Biochemist: The site on this lipocalin-like domain-containing protein mixes greasy side chains with acidic ones and exposed backbone. How can a helical minibinder cover the first without stranding the polar groups?

The target: MKREVFAVLWGLILFGCNPTEEKSLQPLVITESNLVGHWQCNYKLSGIKSRVQVKYHENGSFDGRVFLNYPVTTGKGAVRFELVTGGSWTLTGTRLTETFTLLELDSTNASGHELSEPVAEELRQTKWLVTTVSALYAQEMHLLESDGRQTLCRRIEP

The starting binder: MSEIEKELRKFLKELKEKLKKFKKGIKQVKKSKGIMSEETFKFMFGFSIFVNISMLKFDELKAKVGEKEKEIAKEVLDVIKEAEKLFEELEKLF

A model of the two together, with the target as the first chain:
């Protein structure tokens, strides 16, 4: 358990960042103004890989897209879902809260069609998400999830 | 008892019941000896969804947890982490 958590968290950081860059980048103060912008976060839990693209606006709103992928070995191909998200965000200290006004299944590939209703139902019941910003740099942000996992986010261009 | 504690205890009961059902299916998956049939695939995907949905629900509830509810919240998380571990062990068969 402890080894698996550490390996996943630190492995993602090492694999997601080219190690030729200096790790001495100065951390930024964790503030709303420093979080504003467009981020891509990568997350995996129990076979589902998620790539999250989110834009935090100065006015306290956010919008984004989530790409879910479940690899399959049966020859039917991967199950893929795209979600669309939007709502409001706040940062209190290091606690980041996203309150959804939009969280919907936007599309799925053929393999995902028959499986989409359980996903859509859960999305309709999800009202907010709370996470902790554990570190912030000019081009990357580390999030601490409620289960202790860390997620690496990298700033991306609009 | 607080409203969030009632919610957590209800969720814990539901998680344990669902996990028990998934545990029964694990025996059948192990008999597949690494072959991903249609039936095994649907089971594995359903299990993956269960873990992911459970964690999302826990994230929502955790926002309301105070000092008095920390122990029951930990019990809930422990069950979800058990489910995650079981799924990861099954995934290694393929």
């Amino acid at each position: 358990m402890k080894r698996e958590v550490f390996a996943v968290l630190w492995g993602l950081i090492l694999f997601g960042c080219n190690p030729t860059e200096e790790k001495s980048l100065q951390p930024l103060v964790i503030t709303e103004s420093n979080l504003v912008g467009h981020w891509q976060c990568n997350y995996k839990l129990s076979g589902i890989k998620s790539r999250v693209q989110v834009k935090y606006h100065e006015n306290g709103s956010f919008d984004g897209r989530v790409f879910l992928n479940y690899p399959v070995t049966t020859g039917k191909g991967a199950v893929r879902f795209e979600l669309v998200t939007g709502g409001s965000w706040t940062l209190t200290g290091t606690r980041l809260t996203e309150t959804f006004t939009l969280l919907e299944l936007d599309s799925t590939n053929a393999s995902g069609h028959e499986l989409s209703e359980p996903v859509a139902e859960e999305l309709r019941q999800t009202k907010w998400l709370v996470t902790t910003v554990s570190a912030l740099y000019a081009q990357e942000m580390h999030l601490l999830e409620s289960d202790g996992r860390q997620t690496l986010c990298r700033r991306i261009e609009p | 008892m607080s409203e969030i504690e009632k919610e957590l205890r209800k969720f814990l009961k539901e998680l344990k019941e669902k996990l028990k059902k998934f545990k029964k299916g694990i025996k059948q998956v192990k008999k597949s000896k690494g072959i991903m049939s249609e039936e095994t695939f649907k089971f594995m995907f359903g299990f993956s969804i269960f873990v992911n949905i459970s964690m999302l629900k826990f994230d929502e509830l955790k926002a309301k947890v105070g000092e008095k509810e920390k122990e029951i919240a930990k019990e809930v998380l422990d069950v979800i982490k058990e489910a995650e571990k079981l799924f990861e062990e099954l995934e290694k068969l393929f």

Structural biologist: It lays its second helix across the site, with its third alongside. Every structure and binding effect here is computed, not measured. Each variant is compared with the template, the best design up to that point.

Biochemist: In the binder's second helix, Lys62 hydrogen-bonds to the backbone of target Ser146. Should K62F go into the affinity-maturation round?

Structural biologist: Yes, it is predicted to boost binding, and it enters the template. The ring packs against Ser146 instead. Perhaps burying a charged amine costs more than that hydrogen bond repays.

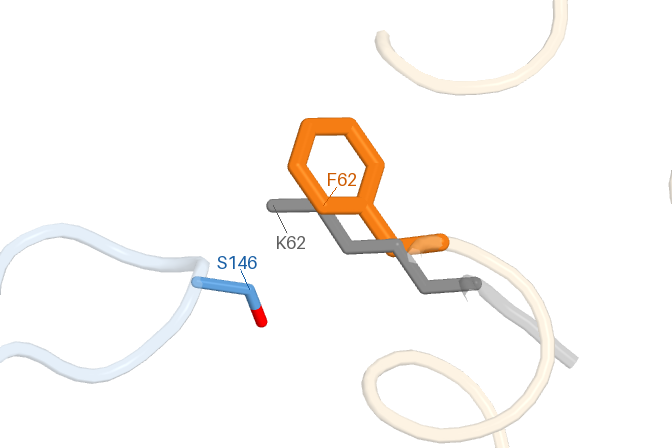
K62F beside target Ser146, with the old side chain gray, the new one orange and target residues blue. Each close-up shows one of several predicted models, with close polar atoms joined by dashes; the text counts only contacts that most of the models share.

Biochemist: On the same helix, Ser48 and Asn52 hydrogen-bond to the backbone of target Ser46 and Leu45, respectively, and both touch target Ile48. What happens with S48A+N52H?

Structural biologist: Predicted binding deteriorates, so the template stands. His52 keeps the bond to Leu45, but Ala48 can only pack, and binder Phe87 loses target Gly47. The missing hydroxyl may matter, though so may the bulkier histidine.

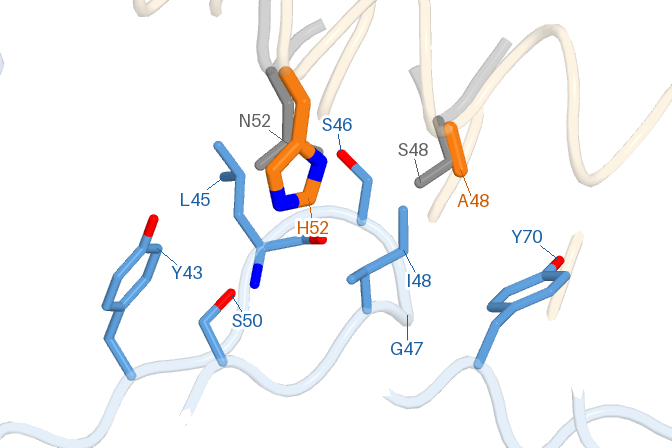
S48A+N52H with target Leu45, Ser46 and Ile48.

Biochemist: Binder Ala63 touches target Val130, and its backbone hydrogen-bonds to target Arg95. What is your verdict on A63L?

Structural biologist: Strongly unfavourable in the prediction, and we drop it. No reliable complex emerges. I suspect leucine is too large where the helix comes this close to the target.

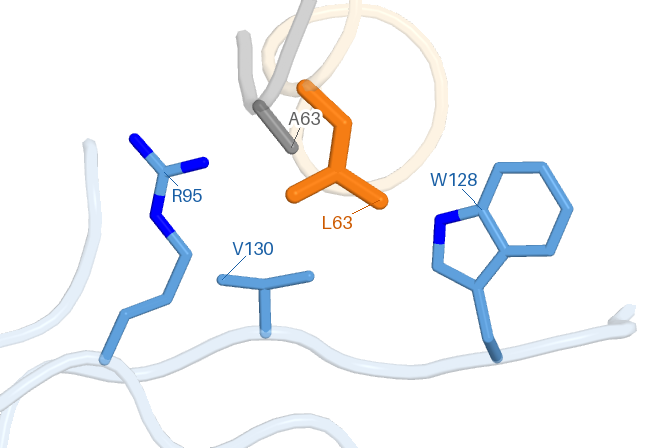
A63L near target Arg95, Trp128 and Val130.

Biochemist: Glu60, also in the second helix, rests on target Trp128. Is the binder improved by E60M?

Structural biologist: The model says so, and the template takes it. Met60 packs along target Thr126, Lys127 and Trp128, with a backbone hydrogen bond to the tryptophan, while binder Ser48 gains contact with target Tyr70. A flexible, nonpolar chain probably suits that surface better than a carboxylate.

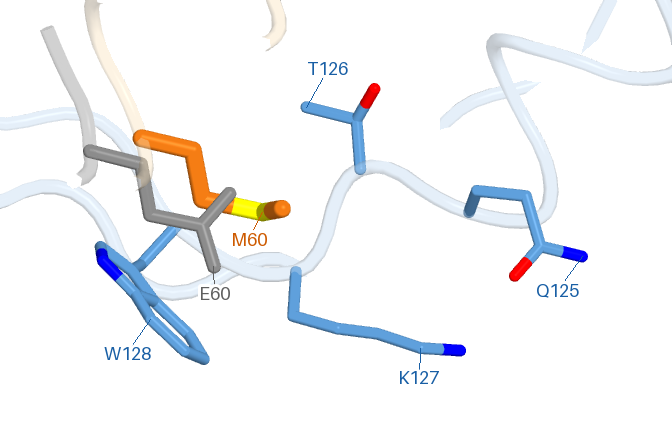
E60M alongside target Thr126, Lys127 and Trp128.

Biochemist: In the binder's third helix, Leu77 packs against target Asp147. Briefly, how does L77F change binding?

Structural biologist: It sharply erodes predicted binding, so leucine stays. Phe77 still touches Asp147, but binder Phe62 leaves target Ser146, and binder Glu84 loses its salt bridge to target Arg149. The ring may push this part of the interface apart.

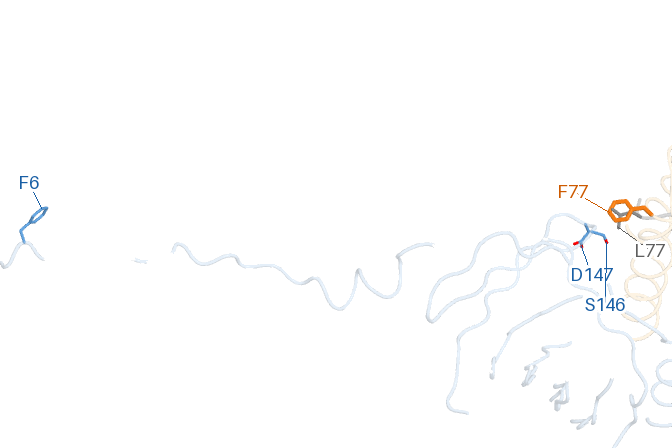
L77F near target Ser146 and Asp147.

Biochemist: Farther along that helix, Phe87 lies on the target's loop at Ser46 and Gly47. Would you take F87Q into maturation?

Structural biologist: No, it is expected to undermine binding. Glutamine hydrogen-bonds to Ser46 but gives up Gly47. A flat ring probably covers the exposed backbone at glycine better.

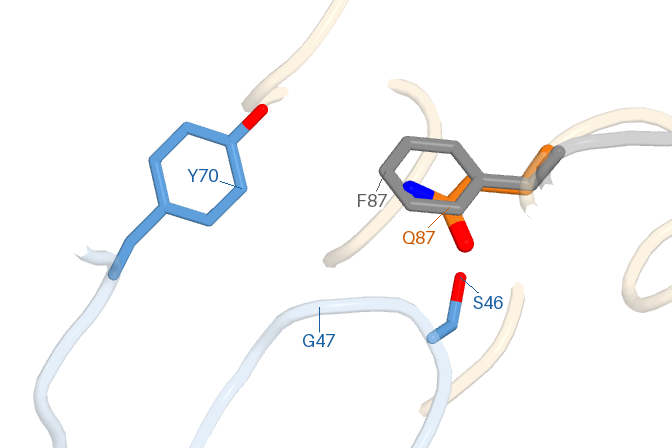
F87Q with target Ser46, Gly47 and Tyr70.

Biochemist: Binder Asn52 bonds to the backbone of target Leu45 and packs on that residue and target Ile48. What does N52G do?

Structural biologist: Modelled binding falls steeply, and asparagine stays. Glycine only grazes target Leu45 and Ser46. Other contacts go too, including binder Met55 with Leu45 and binder Ala63 with target Arg95. The amide seems to be an anchor, and glycine may also loosen the helix.

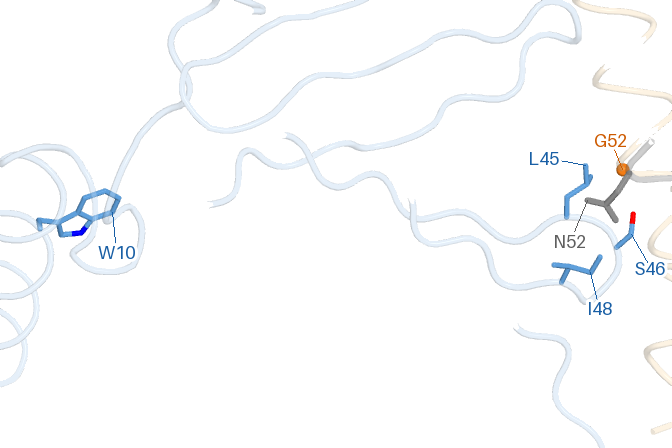
N52G near target Leu45, Ser46 and Ile48.

Biochemist: How do you judge N52D, which keeps the shape of that Leu45-binding side chain?

Structural biologist: Very unfavourable by prediction, with no trustworthy binding mode, so it is discarded. Aspartate cannot donate a hydrogen bond as asparagine and histidine can, and it would probably bury a charge among nonpolar side chains.

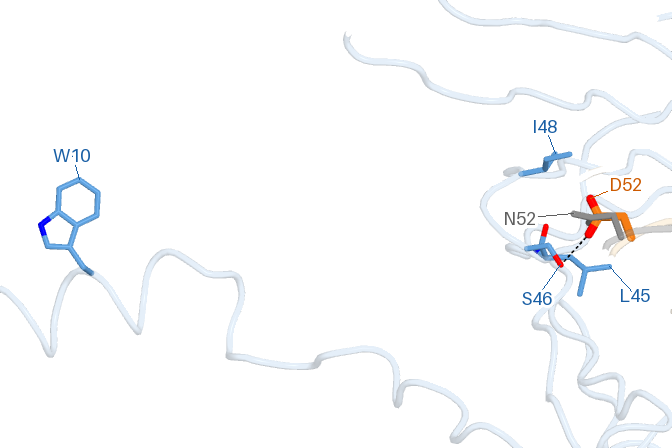
N52D near target Leu45, Ser46 and Ile48.

Biochemist: Binder Ser48 bonds to target Ser46 and touches target Ile48 and Tyr70, while binder Ile49 also packs on target Ile48. Does S48D+I49T improve things?

Structural biologist: Apparently not; predicted binding is far worse, and neither is kept. The model cannot place the binder with confidence. Both replacements add polarity to a largely greasy patch, and I cannot apportion the blame.

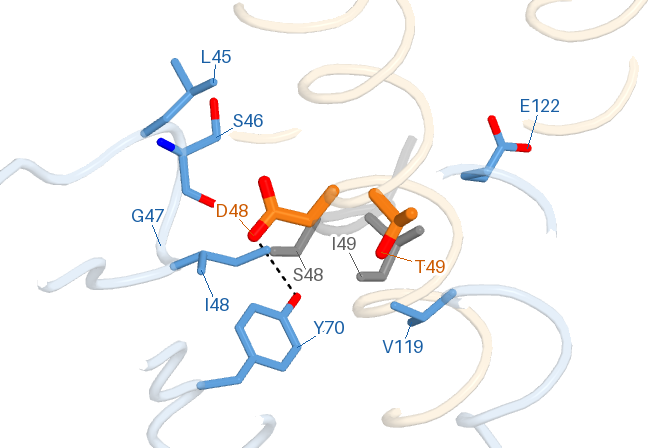
S48D+I49T among target Ser46, Ile48, Tyr70 and Val119.

Biochemist: And how does S48W alone affect binding, in that same spot against target Ser46, Ile48 and Tyr70?

Structural biologist: It erodes it severely in the calculation, so serine remains. Again there is no convincing complex. The space is probably too tight for an indole, and every replacement here has removed serine's hydroxyl.

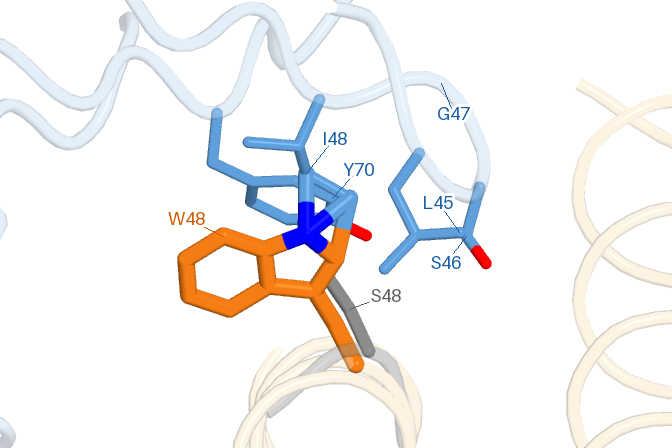
S48W among target Ser46, Ile48 and Tyr70.

Biochemist: Back to binder Phe87, over target Ser46 and Gly47. Does F87Y belong in the maturation round?

Structural biologist: Yes, it is predicted to strengthen binding, and it joins the template. Tyrosine keeps both contacts and reaches target Tyr70, packing and hydrogen-bonding there, although binder Phe41 loses target Leu115. Unlike glutamine, it adds a polar group without sacrificing the ring, which may explain the difference.

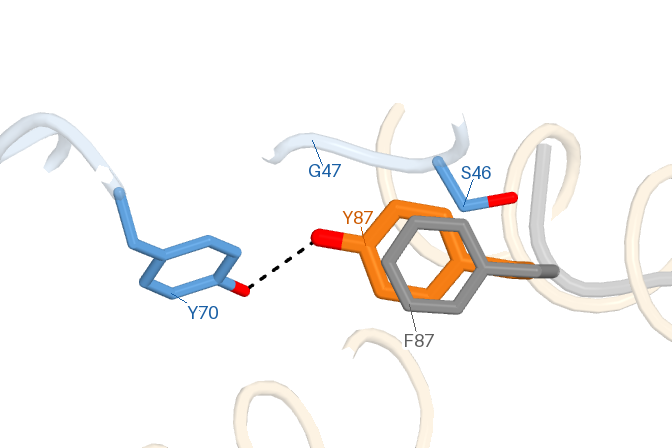
F87Y with target Ser46, Gly47 and Tyr70.

Biochemist: Asp59, in the binder's second helix, hydrogen-bonds to target Ser146 but sits near the like charge of target Glu145. Binder Leu77 touches target Asp147. What happens with D59Y+L77F?

Structural biologist: Computed binding deteriorates, and the template is unchanged. Tyr59 packs on Glu145 and Asp147 and hydrogen-bonds to the latter, which Phe77 also touches. However, binder Phe58 loses Ser146, and binder Lys81 loses its salt bridge to Asp147. L77F already fares badly alone, so tyrosine need not be the culprit.

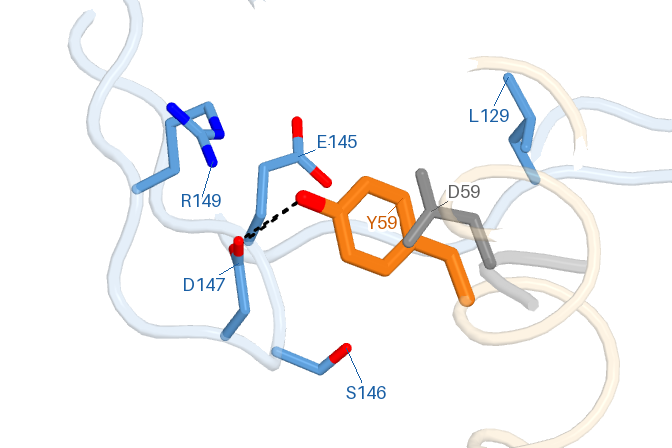
D59Y near target Glu145, Ser146 and Asp147.

Biochemist: D59N+E84A changes that same aspartate along with binder Glu84, which packs on target Leu45 and pairs with target Arg149, close to the acidic Asp147. Your verdict?

Structural biologist: Favourable; predicted binding goes up, and both enter the template. Asn59 packs on target Leu129 and bonds to the backbone of target Val130, while Ala84 scarcely reaches the target. Binder Lys81 now packs on Asp147, though binder Phe62 loses Ser146, and binder Lys42 and Ile49 lose target Glu114 and Val119, respectively. Less repulsion may outweigh the lost salt bridges, but neither replacement can be credited alone.

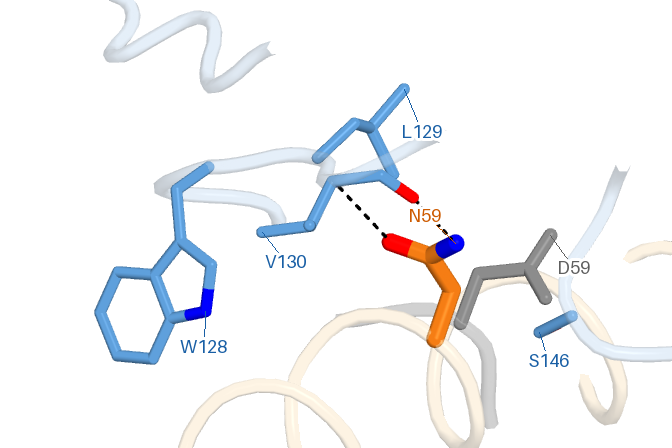
D59N near target Leu129, Val130 and Ser146.

Biochemist: Binder Leu77 still leans on target Asp147. Is L77T an improvement?

Structural biologist: It appears not; predicted binding is about level, so we keep leucine. Threonine holds the same contact. Binder Lys57 gains a salt bridge to target Glu122 and Phe62 regains target Ser146, while binder Ile49 loses target Ile48. The position seems to tolerate a smaller residue better than a larger one.

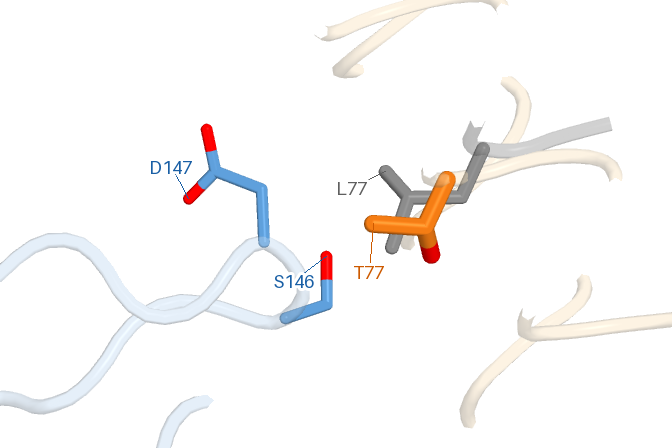
L77T near target Ser146 and Asp147.

Biochemist: In the second helix, binder Ile49 touches target Ile48, and binder Ile53 touches target Glu122. How does I49L+I53A change binding?

Structural biologist: It boosts predicted binding, and both are adopted. Leu49 packs on Pro118 and Val119 in a target helix, and Ala53 still touches Glu122. Binder Phe45 gains Val119, and binder Lys42 recovers its salt bridge to target Glu114, although binder Glu38 now nears that acid. Together they may let the helices settle more snugly; their separate effects are unknown.

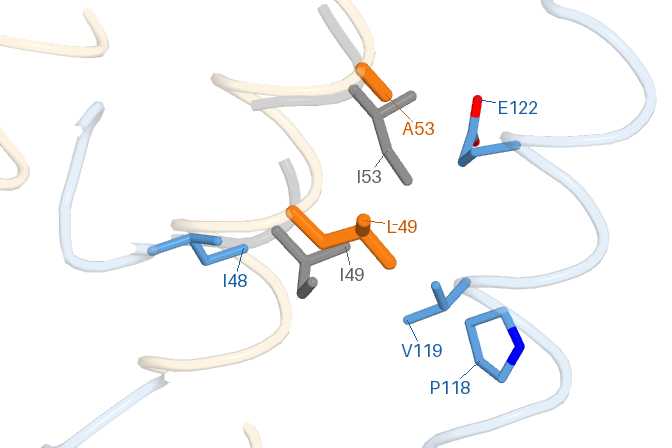
I49L+I53A with target Ile48, Pro118, Val119 and Glu122.

Biochemist: Which design comes out best overall?

Structural biologist: That one, carrying I49L+I53A+D59N+E60M+K62F+E84A+F87Y. It is predicted to bind far better than the start, with a confidently modelled interface.

Its sequence: MSEIEKELRKFLKELKEKLKKFKKGIKQVKKSKGIMSEETFKFMFGFSLFVNASMLKFNMLFAKVGEKEKEIAKEVLDVIKEAAKLYEELEKLF

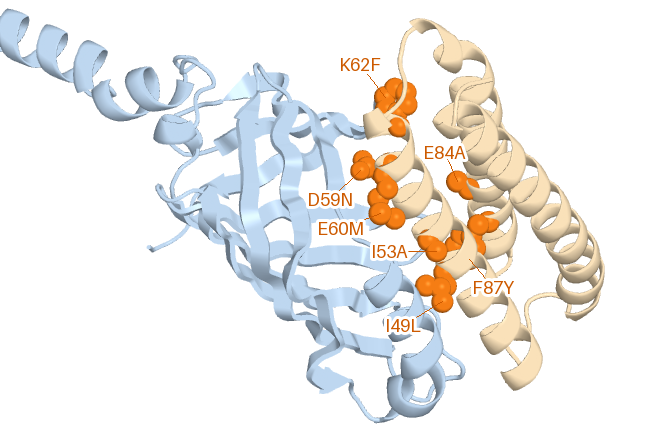
The final complex, with the target pale blue, the binder pale orange and side chains that differ from the start as orange spheres.

Biochemist: So what does this target want from a binder?

Structural biologist: The predictions favor a nonpolar face held by precise hydrogen bonds. Binder Phe41, Phe45 and Leu49 cover the patch around target Tyr70, Leu115 and Val119. Binder Ser48 and Asn52 supply compact, neutral donors to the backbone of the target's Leu45 and Ser46. Tyrosine at binder 87 covers that loop and bonds to Tyr70, and methionine at 60 suits target Trp128. Phenylalanine at 62 helps when introduced, but its contact is absent from the final model.

They also favor neutral residues at binder 59 and 84, near the target's acids, and leucine at 49 with alanine at 53, though only as pairs. They argue against bulk at binder 48, 63 and 77, aspartate or glycine at 52, and losing the ring at 87.